# Recognition of an Acylphosphatase by a Nanobody: A Case Study in Side-Chain Chemistry

The target is an acylphosphatase from the Parcubacteria group.

Target sequence: MRASILISGKVQGVFFRVSGLSLAQRFGLKCITKNKSDGTVQFIVGGEGINIEKFISWCNGGPPLAKVINVEVTWLNSLPKTDRSQAEK

Starting nanobody, numbered sequentially along the chain: QVQLVESGGGLVQAGGTLKLSCAASGSLSSDSYLAWYRQAPGKQRELVASIDGDGDTNYADSVKGRFTISKDNAENTLYLRMNSLKPEDTAVYYCKAFDIRDFDVTEYWGQGTQVTVSS

Computed backbone of the complex, before any changes:
């Protein structure tokens, strides 16, 4: 599974991206990150859904100096298992 | 495979200046993050400064205004200039790279260089 995570608030200049890279590697997640010109931080993560959810949960607080106002999650083009595996009705 | 080699550590008196270097022996992606960490005896390794692919820098509060991180992309070298050194800056300083290629994150650590600040 993959997710794009957009984080708003006082989130640039507070080690958000470096902290996120360390956490993603600890969770076995693929990860890229960047500061956006509008002041937000983006992560794109890939891996096991449960570990992506743990990563998203951390994004709501971020590193100690961050002040997170919003976390916007967009799940990227993954096929739902229920659709593919003939979900029971 | 990338190897990171730190140099420039040593013994210096309080108030002094040192410049650390970290040379990479292989190419890193343009998206790579570079950072300096330090570990004092009996303490956990801590993040000191970081610089991203666009040149944006961040510093721990304990070193802000005294330390400067920079890089030379042509030489594949990361620097840490440390001014107004204090005895509490005594630590092994480690260079770290996050090499990011097609979403894959690979961490590389240097062996560390000792900085000792005498009072």
């Amino acid at each position: 599974m993959r997710a794009s995570i957009l984080i708003s608030g006082k989130v640039q200049g507070v080690f958000f991206r470096v902290s996120g890279l360390s956490l993603a590697q600890r969770f076995g997640l693929k990860c890229i990150t960047k500061n956006k010109s509008d002041g937000t931080v983006q992560f794109i993560v890939g891996g096991e859904g449960i570990n992506i959810e743990k990563f998203i949960s951390w994004c709501n607080g971020g590193p100690p100096l961050a002040k997170v106002i919003n976390v916007e999650v967009t799940w990227l083009n993954s096929l739902p298992k229920t659709d593919r595996s003939q979900a029971e009705k | 495979q990338v190897q990171l080699v730190e140099s420039g550590g040593g013994l210096v008196q309080a108030g002094g200046t040192l410049k650390l270097s970290c040379a990479a022996s292989g190419s890193l992606s343009s998206d790579s993050y570079l950072a300096w960490y330090r570990q004092a005896p009996g303490k956990q390794r801590e993040l000191v400064a970081s610089i991203d692919g666009d040149g944006d820098t961040n510093y721990a509060d304990s070193v802000k205004g005294r330390f400067t991180i920079s890089k030379d992309n042509a030489e594949n070298t990361l620097y840490l200039r440390m001014n107004s050194l204090k005895p509490e800056d005594t630590a092994v300083y480690y260079c770290k790279a996050f090499d990011i290629r097609d979403f894959d994150v690979t961490e590389y650590w240097g062996q560390g260089t000792q900085v000792t600040v005498s009072s």

The structures and binding outcomes described here all come from computation; none has been measured.

## CDR2 beside Arg17

The first step is Asp56Asn, in the nanobody's CDR2. Following this mutation, the target is predicted to be bound worse than by the starting design, which remains the working design. Asp56 lies near the target's Arg17, on a helix, and Asn35, on a strand, touching both only lightly. Asn56 has no reliable modelled placement. Asparagine is close to aspartate in size but neutral, so the likely cost is the loss of a negative charge near an arginine.

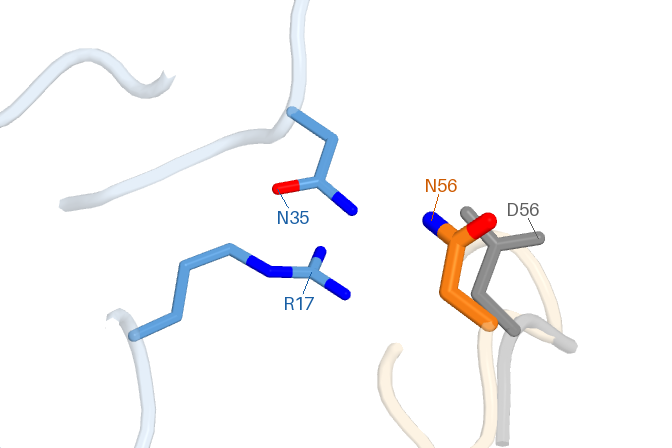
Asp56Asn laid onto the earlier pose, with the old side chain in gray, the new one in orange, and the target's Arg17 and Asn35 in blue. Dashes in these pictures mark polar contacts in a single prediction; the description keeps to bonds found in a majority of the models.

## CDR3 across the helix and the strand

The next mutation is Phe98Gln, in CDR3. It seems unfavorable to binding, according to the prediction, and the working design is unchanged. Phe98 rests against Val18, Leu21 and Ser22 on the target's helix, a largely nonpolar surface. The model does not place Gln98 with confidence. A plausible reading is that a polar amide is a poor substitute for an aromatic ring against valine and leucine.

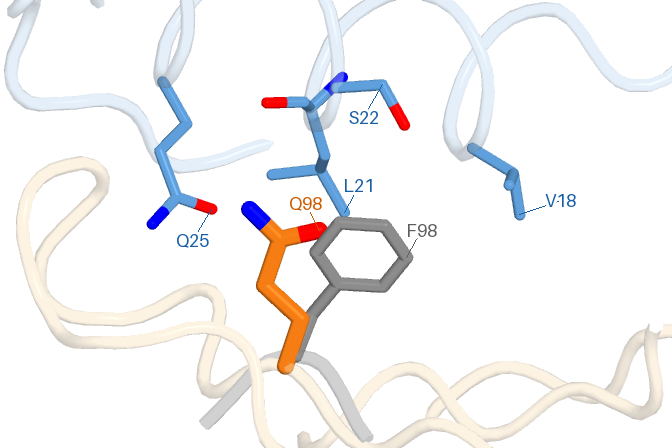
Phe98Gln laid onto the earlier pose, with the target's Val18, Leu21, Ser22 and Gln25.

Lys96Tyr changes another CDR3 residue. Once it is in the sequence, affinity is predicted to be lower, so lysine stays. Lys96 sits at the margin of the interface, making only faint contact with the target's Ser22. Where Tyr96 would settle is uncertain in the model. So slight a contact does not explain the result, and the cause is best left open.

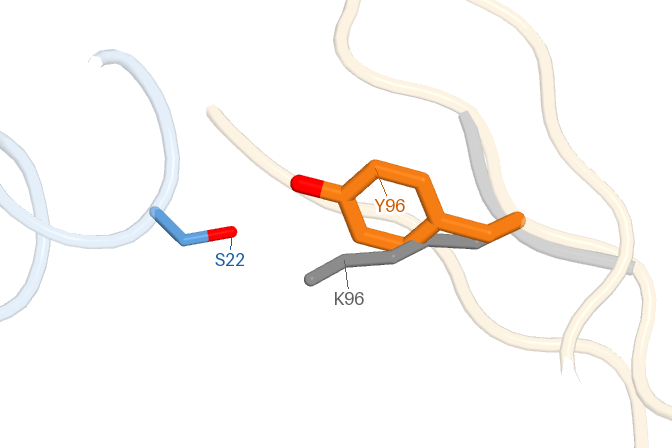
Lys96Tyr laid onto the earlier pose, beside the target's Ser22.

Phe103Ser is also in CDR3, where the nanobody meets the target's strands. With this mutation, the complex is expected to be less stable than the working design's, which is kept. Phe103 lies against Lys30, Ile32 and Ile44 of the target, while its backbone hydrogen-bonds with the backbone of Cys31. For Ser103 no dependable arrangement emerges. Serine is small and polar, so it probably cannot replace the nonpolar surface that phenylalanine offers the two isoleucines.

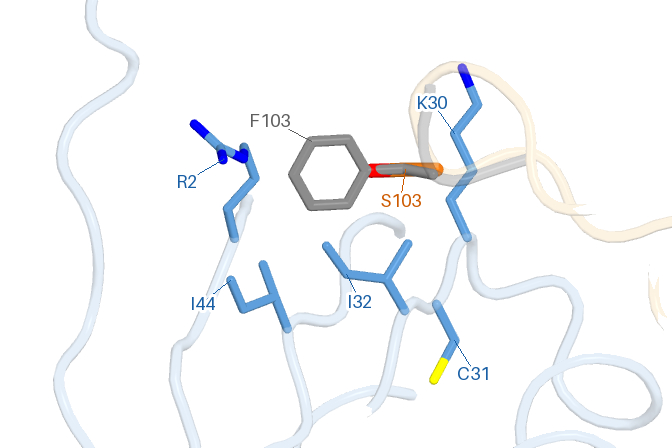
Phe103Ser, with the target's Arg2, Lys30, Cys31, Ile32 and Ile44.

## CDR2 at the Gly13–Phe15 loop

Asn58Tyr returns to CDR2. Following this mutation, the target is predicted to be bound worse than by the working design, and asparagine is retained. Asn58 packs against Gly13 and Phe15 in a loop of the target. The modelled position of Tyr58 is not trustworthy enough to show what replaces those contacts. Tyrosine is much larger than asparagine, and its bulk may be hard to accommodate here.

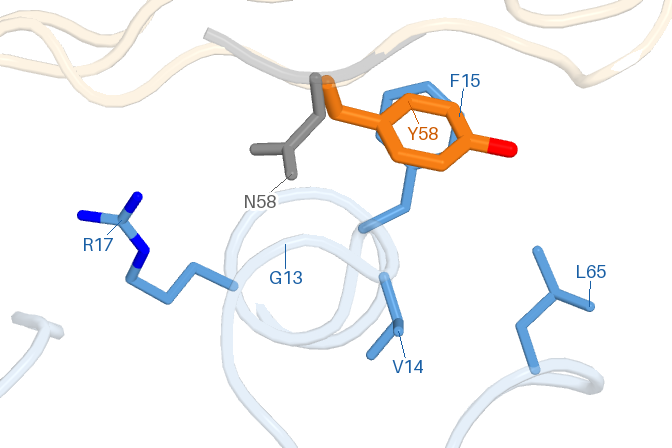
Asn58Tyr laid onto the earlier pose, with the target's Gly13, Val14, Phe15, Arg17 and Leu65.

Asn58His tries a smaller ring at the same position. This too seems unfavorable to binding by prediction, and the working design stands. The residue being replaced is the same asparagine, in contact with Gly13 and Phe15, and His58 likewise lacks a confident placement. Histidine can hydrogen-bond, as asparagine can, but it is still the bulkier side chain, which again may be the difficulty.

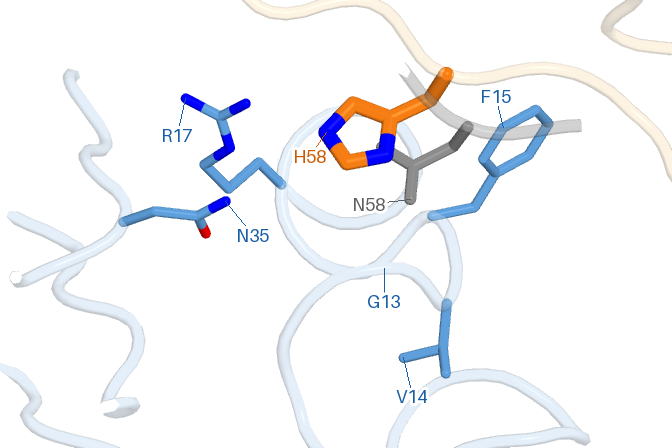
Asn58His, with the target's Gly13, Val14, Phe15, Arg17 and Asn35.

Asp56Leu goes back to the CDR2 residue near Arg17. Once leucine is in the sequence, affinity is predicted to be lower, and Asp56 is kept. The aspartate touches Arg17 and Asn35 lightly, and the model offers no firm position for Leu56. Leucine brings neither charge nor polarity to an arginine and an asparagine, a likely mismatch that agrees with the earlier result for neutral Asn56.

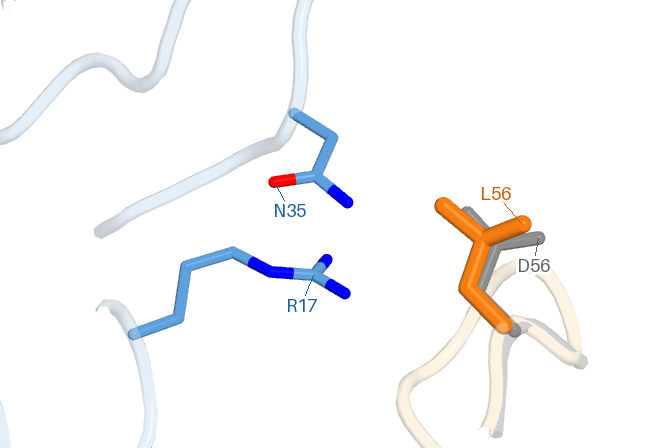
Asp56Leu laid onto the earlier pose, with the target's Arg17 and Asn35.

## CDR3 at Lys30

Asp104Gln replaces an acidic CDR3 residue with a neutral one. Assuming the nanobody acquires this mutation, the complex is expected to be more stable than before, and Gln104 joins the working design. The gain is surprising, because Asp104 forms a salt bridge with the target's Lys30, whereas Gln104 only brushes that lysine. Elsewhere, Asp56 gains a salt bridge with Arg17, while Asn58 loses its packing on Gly13. The new contact to Arg17 may help offset the lost one, but the contacts do not fully account for the improvement.

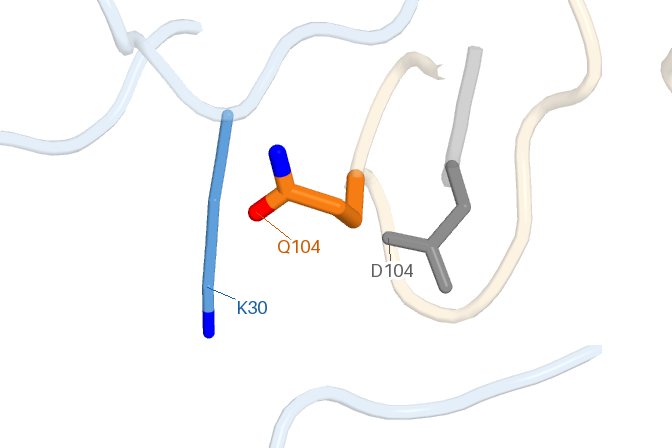
Asp104Gln beside the target's Lys30.

## CDR1 and CDR2 around Arg17 and Val18

Tyr33His is in CDR1. Following this mutation, the target is predicted to be bound far better than by the working design, and His33 is carried forward. Tyr33 packs on Arg17, Val18, Leu21 and Thr33 of the target, and hydrogen-bonds to Arg17 and to the backbone of Thr33. His33 keeps the packing on Arg17, Val18 and Leu21 but loses those hydrogen bonds.

Other contacts shift as well. Ser50 now packs on Val18, and Asn58 regains Gly13 and hydrogen-bonds to the backbone of Val14, while the salt bridge between Asp56 and Arg17 disappears. Histidine's smaller ring may let the neighboring CDR2 residues sit closer, though this is only an inference from mixed gains and losses.

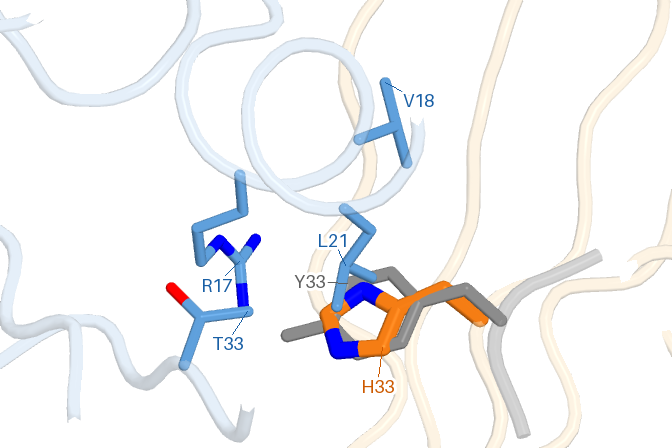
Tyr33His, with the target's Arg17, Val18, Leu21 and Thr33.

Ser50Leu affects one of those CDR2 neighbors. The mutation seems strongly unfavorable to binding in the prediction, and serine remains. Ser50 packs on the target's Phe15 and Val18. Leu50 touches Val14 and Phe15 instead, in a complex whose overall pose has changed. Leucine is nonpolar, like the residues around it, so the likelier problem is its size.

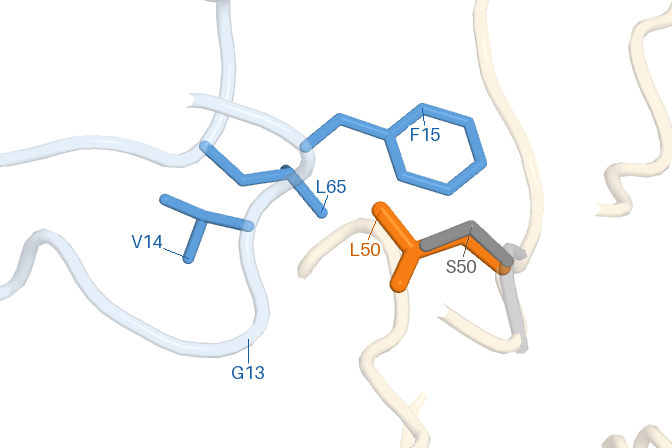
Ser50Leu, with the old binder laid onto the new pose and the target's Gly13, Val14, Phe15 and Leu65.

Ser50Gly goes the other way in size. Once glycine is in the sequence, affinity is predicted to be much lower, and the working design again keeps Ser50. Glycine has no side chain with which to maintain the contacts to Phe15 and Val18, and the model reaches no clear placement for it. Taken with the leucine result, this suggests that the site suits a side chain that is small but not absent.

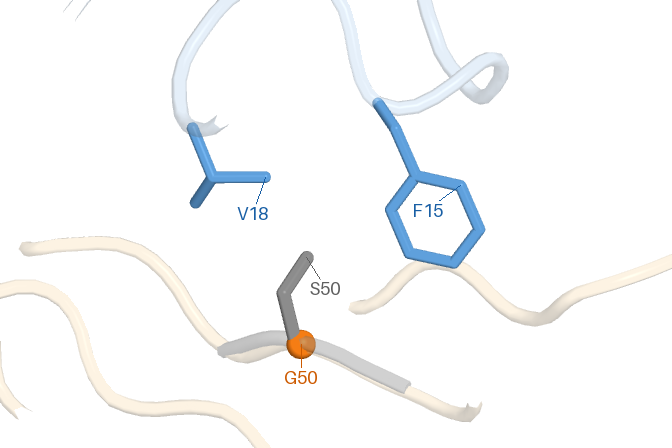
Ser50Gly laid onto the earlier pose, with the target's Phe15 and Val18.

## CDR3 and CDR2 along the helix and its neighboring strand

Glu107Asp shortens an acidic CDR3 side chain. With it, the complex is expected to be about as stable as before, and the working design keeps glutamate. Both Glu107 and Asp107 pack on the target's Gln25, at the helix. The two share the same charge and differ little in size, which fits the near-equal outcome.

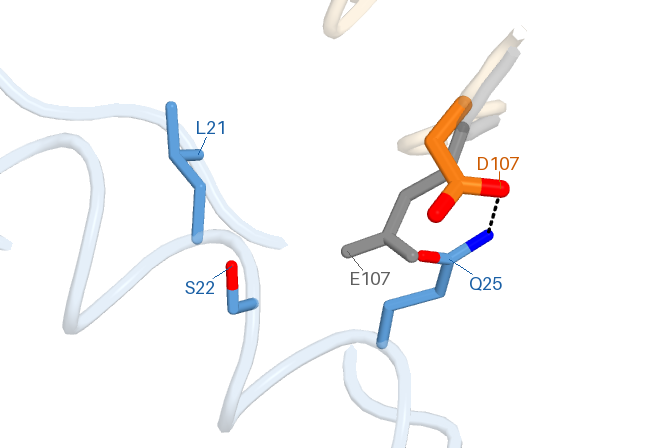
Glu107Asp, with the target's Leu21, Ser22 and Gln25.

Phe98Gln is now tested again, this time alongside His33 and Gln104. Following this mutation, the target is predicted to be bound far worse than by the working design, so Phe98 stays. The aromatic ring still covers Val18, Leu21 and Ser22, and Gln98 still finds no confident position. The earlier inference holds in the new setting: this largely nonpolar patch appears to need a nonpolar partner.

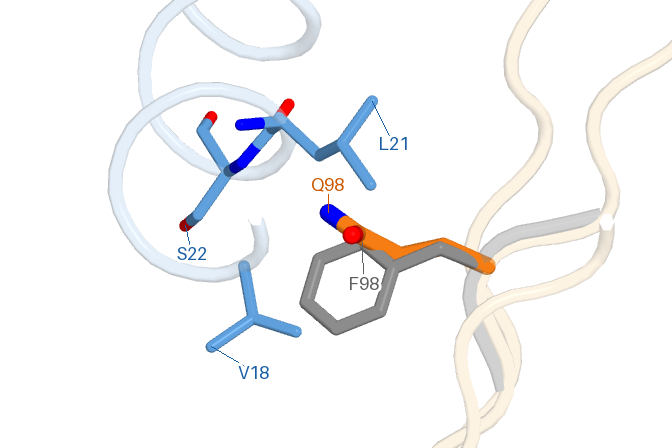
Phe98Gln laid onto the earlier pose, with the target's Val18, Leu21 and Ser22.

Asp56Gln tests another neutral side chain in CDR2. It seems strongly unfavorable to binding by prediction, and aspartate is retained. In the working design Asp56 again touches Arg17 and Asn35 only lightly, and Gln56 cannot be placed reliably. Glutamine is polar but uncharged, so the absence of a negative charge near Arg17 is a reasonable explanation, as it is for asparagine and leucine.

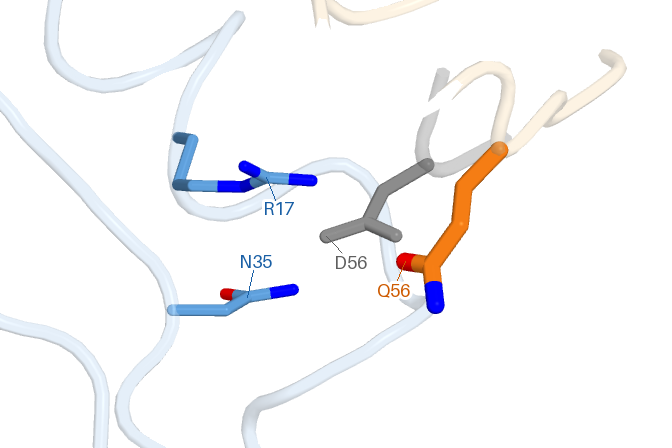
Asp56Gln, with the target's Arg17 and Asn35.

Phe98Arg puts a long, charged side chain on the helix-facing part of CDR3. Once arginine is in the sequence, affinity is predicted to be much lower, and Phe98 is kept. The contacts at stake are again Val18, Leu21 and Ser22, and the model is unsure where Arg98 goes. A positive charge is poorly matched to valine and leucine, and the target's own Arg17 lies nearby.

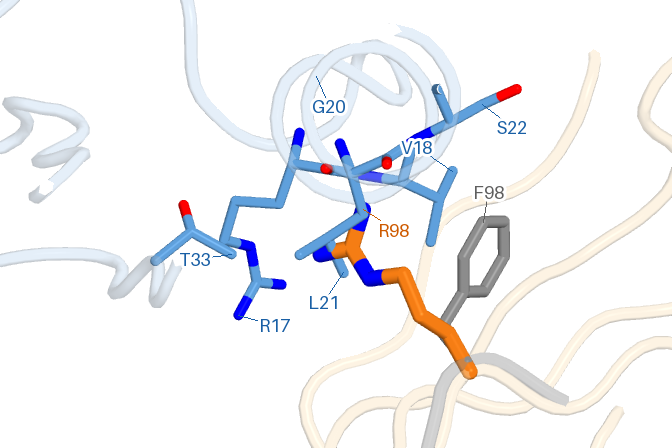
Phe98Arg laid onto the earlier pose, with the target's Arg17, Val18, Gly20, Leu21, Ser22 and Thr33.

Ile100Thr is the next CDR3 mutation. Assuming the nanobody acquires it, the complex is expected to be less stable, and isoleucine remains. Ile100 packs on the target's Leu21, whereas Thr100 makes only loose contact with Leu21, Cys31 and Ile32. Val105 picks up packing on Leu21, evidently without making up the difference. Threonine is smaller and more polar, so it probably gives leucine a weaker nonpolar partner.

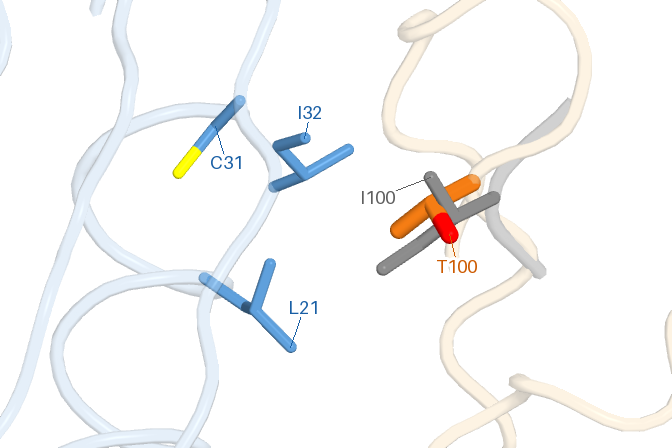
Ile100Thr, with the target's Leu21, Cys31 and Ile32.

Val105Ile enlarges a nonpolar CDR3 side chain. Following this mutation, the target is predicted to be bound better than by the working design, and Ile105 is carried forward. Val105 packs on Gln25 and Cys31; Ile105 keeps both and adds Leu21. His33 also gains packing on Thr33. The extra nonpolar bulk of isoleucine likely accounts for the added contact with leucine.

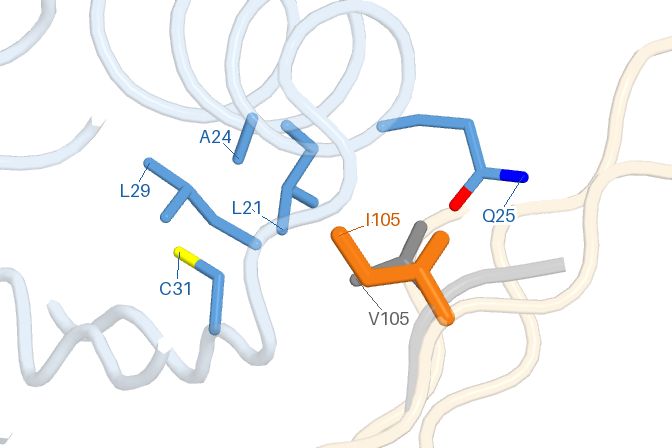
Val105Ile, with the target's Leu21, Ala24, Gln25, Leu29 and Cys31.

## CDR2 between the loop and Arg17

Asn58Asp gives CDR2 a negative charge where it meets the Gly13–Phe15 loop. The mutation seems favorable to binding, according to the prediction, and Asp58 enters the working design. Asn58 packs on Gly13 and Phe15 and hydrogen-bonds to the backbone of Gly13, Val14 and Phe15. Asp58 keeps all of this except the bond to Val14, and adds a salt bridge with Arg17. Asp52 loses its packing on Arg17, and Phe103 its packing on Cys31. Aspartate is about the size of asparagine, so the new charge beside Arg17 is the likeliest source of the gain.

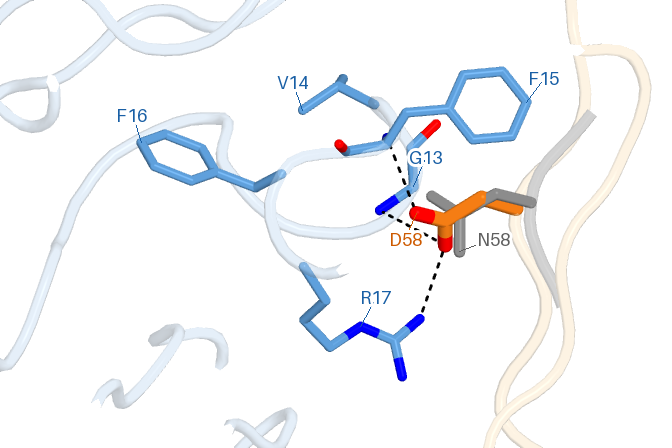
Asn58Asp, with the target's Gly13, Val14, Phe15, Phe16 and Arg17.

## The complete interface

The best design overall is this last one, which carries Tyr33His, Asn58Asp, Asp104Gln and Val105Ile. It is predicted to bind far better than the starting nanobody, and its modelled interface is confident.

Final nanobody: QVQLVESGGGLVQAGGTLKLSCAASGSLSSDSHLAWYRQAPGKQRELVASIDGDGDTDYADSVKGRFTISKDNAENTLYLRMNSLKPEDTAVYYCKAFDIRDFQITEYWGQGTQVTVSS

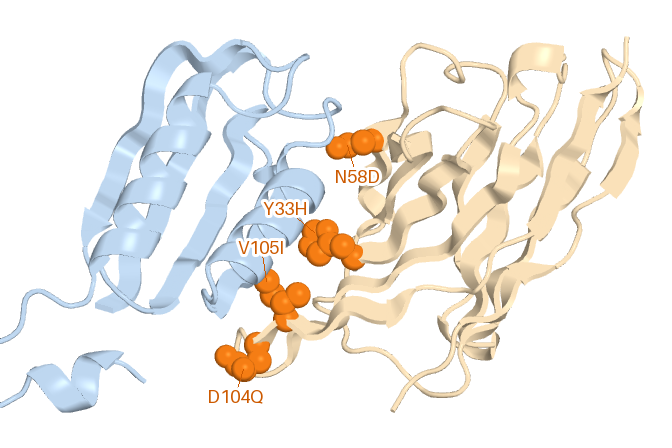
The whole final complex, with the target in pale blue, the nanobody in pale orange, and the side chains that differ from the start as orange spheres.

## What this target wants from a binder

The predictions favor nonpolar CDR3 side chains against the target's helix and adjoining strands. Phe98 covers Val18 and Leu21, Ile100 and Ile105 meet Leu21, and Phe103 lies against Ile32 and Ile44. Polar or charged replacements at 98, serine at 103 and threonine at 100 are all disfavored, while extra nonpolar bulk at 105 helps.

Around Arg17, the predictions favor negative charge from CDR2. Asp52 and Asp58 both form salt bridges with it in the final model, and every neutral residue tried at 56 is disfavored. Position 58 also needs a compact side chain that can reach the Gly13–Phe15 loop; tyrosine and histidine fare worse there, though they were tried only in the starting design. Position 50 favors serine over both leucine and glycine.

Some preferences are less well understood. Histidine is strongly favored over tyrosine at 33, and glutamine over aspartate at 104, although each change gives up direct contacts. A salt bridge is therefore no guarantee of a better prediction. Either acid serves at 107, beside Gln25, and tyrosine at 96 is best avoided, for reasons the contacts do not reveal.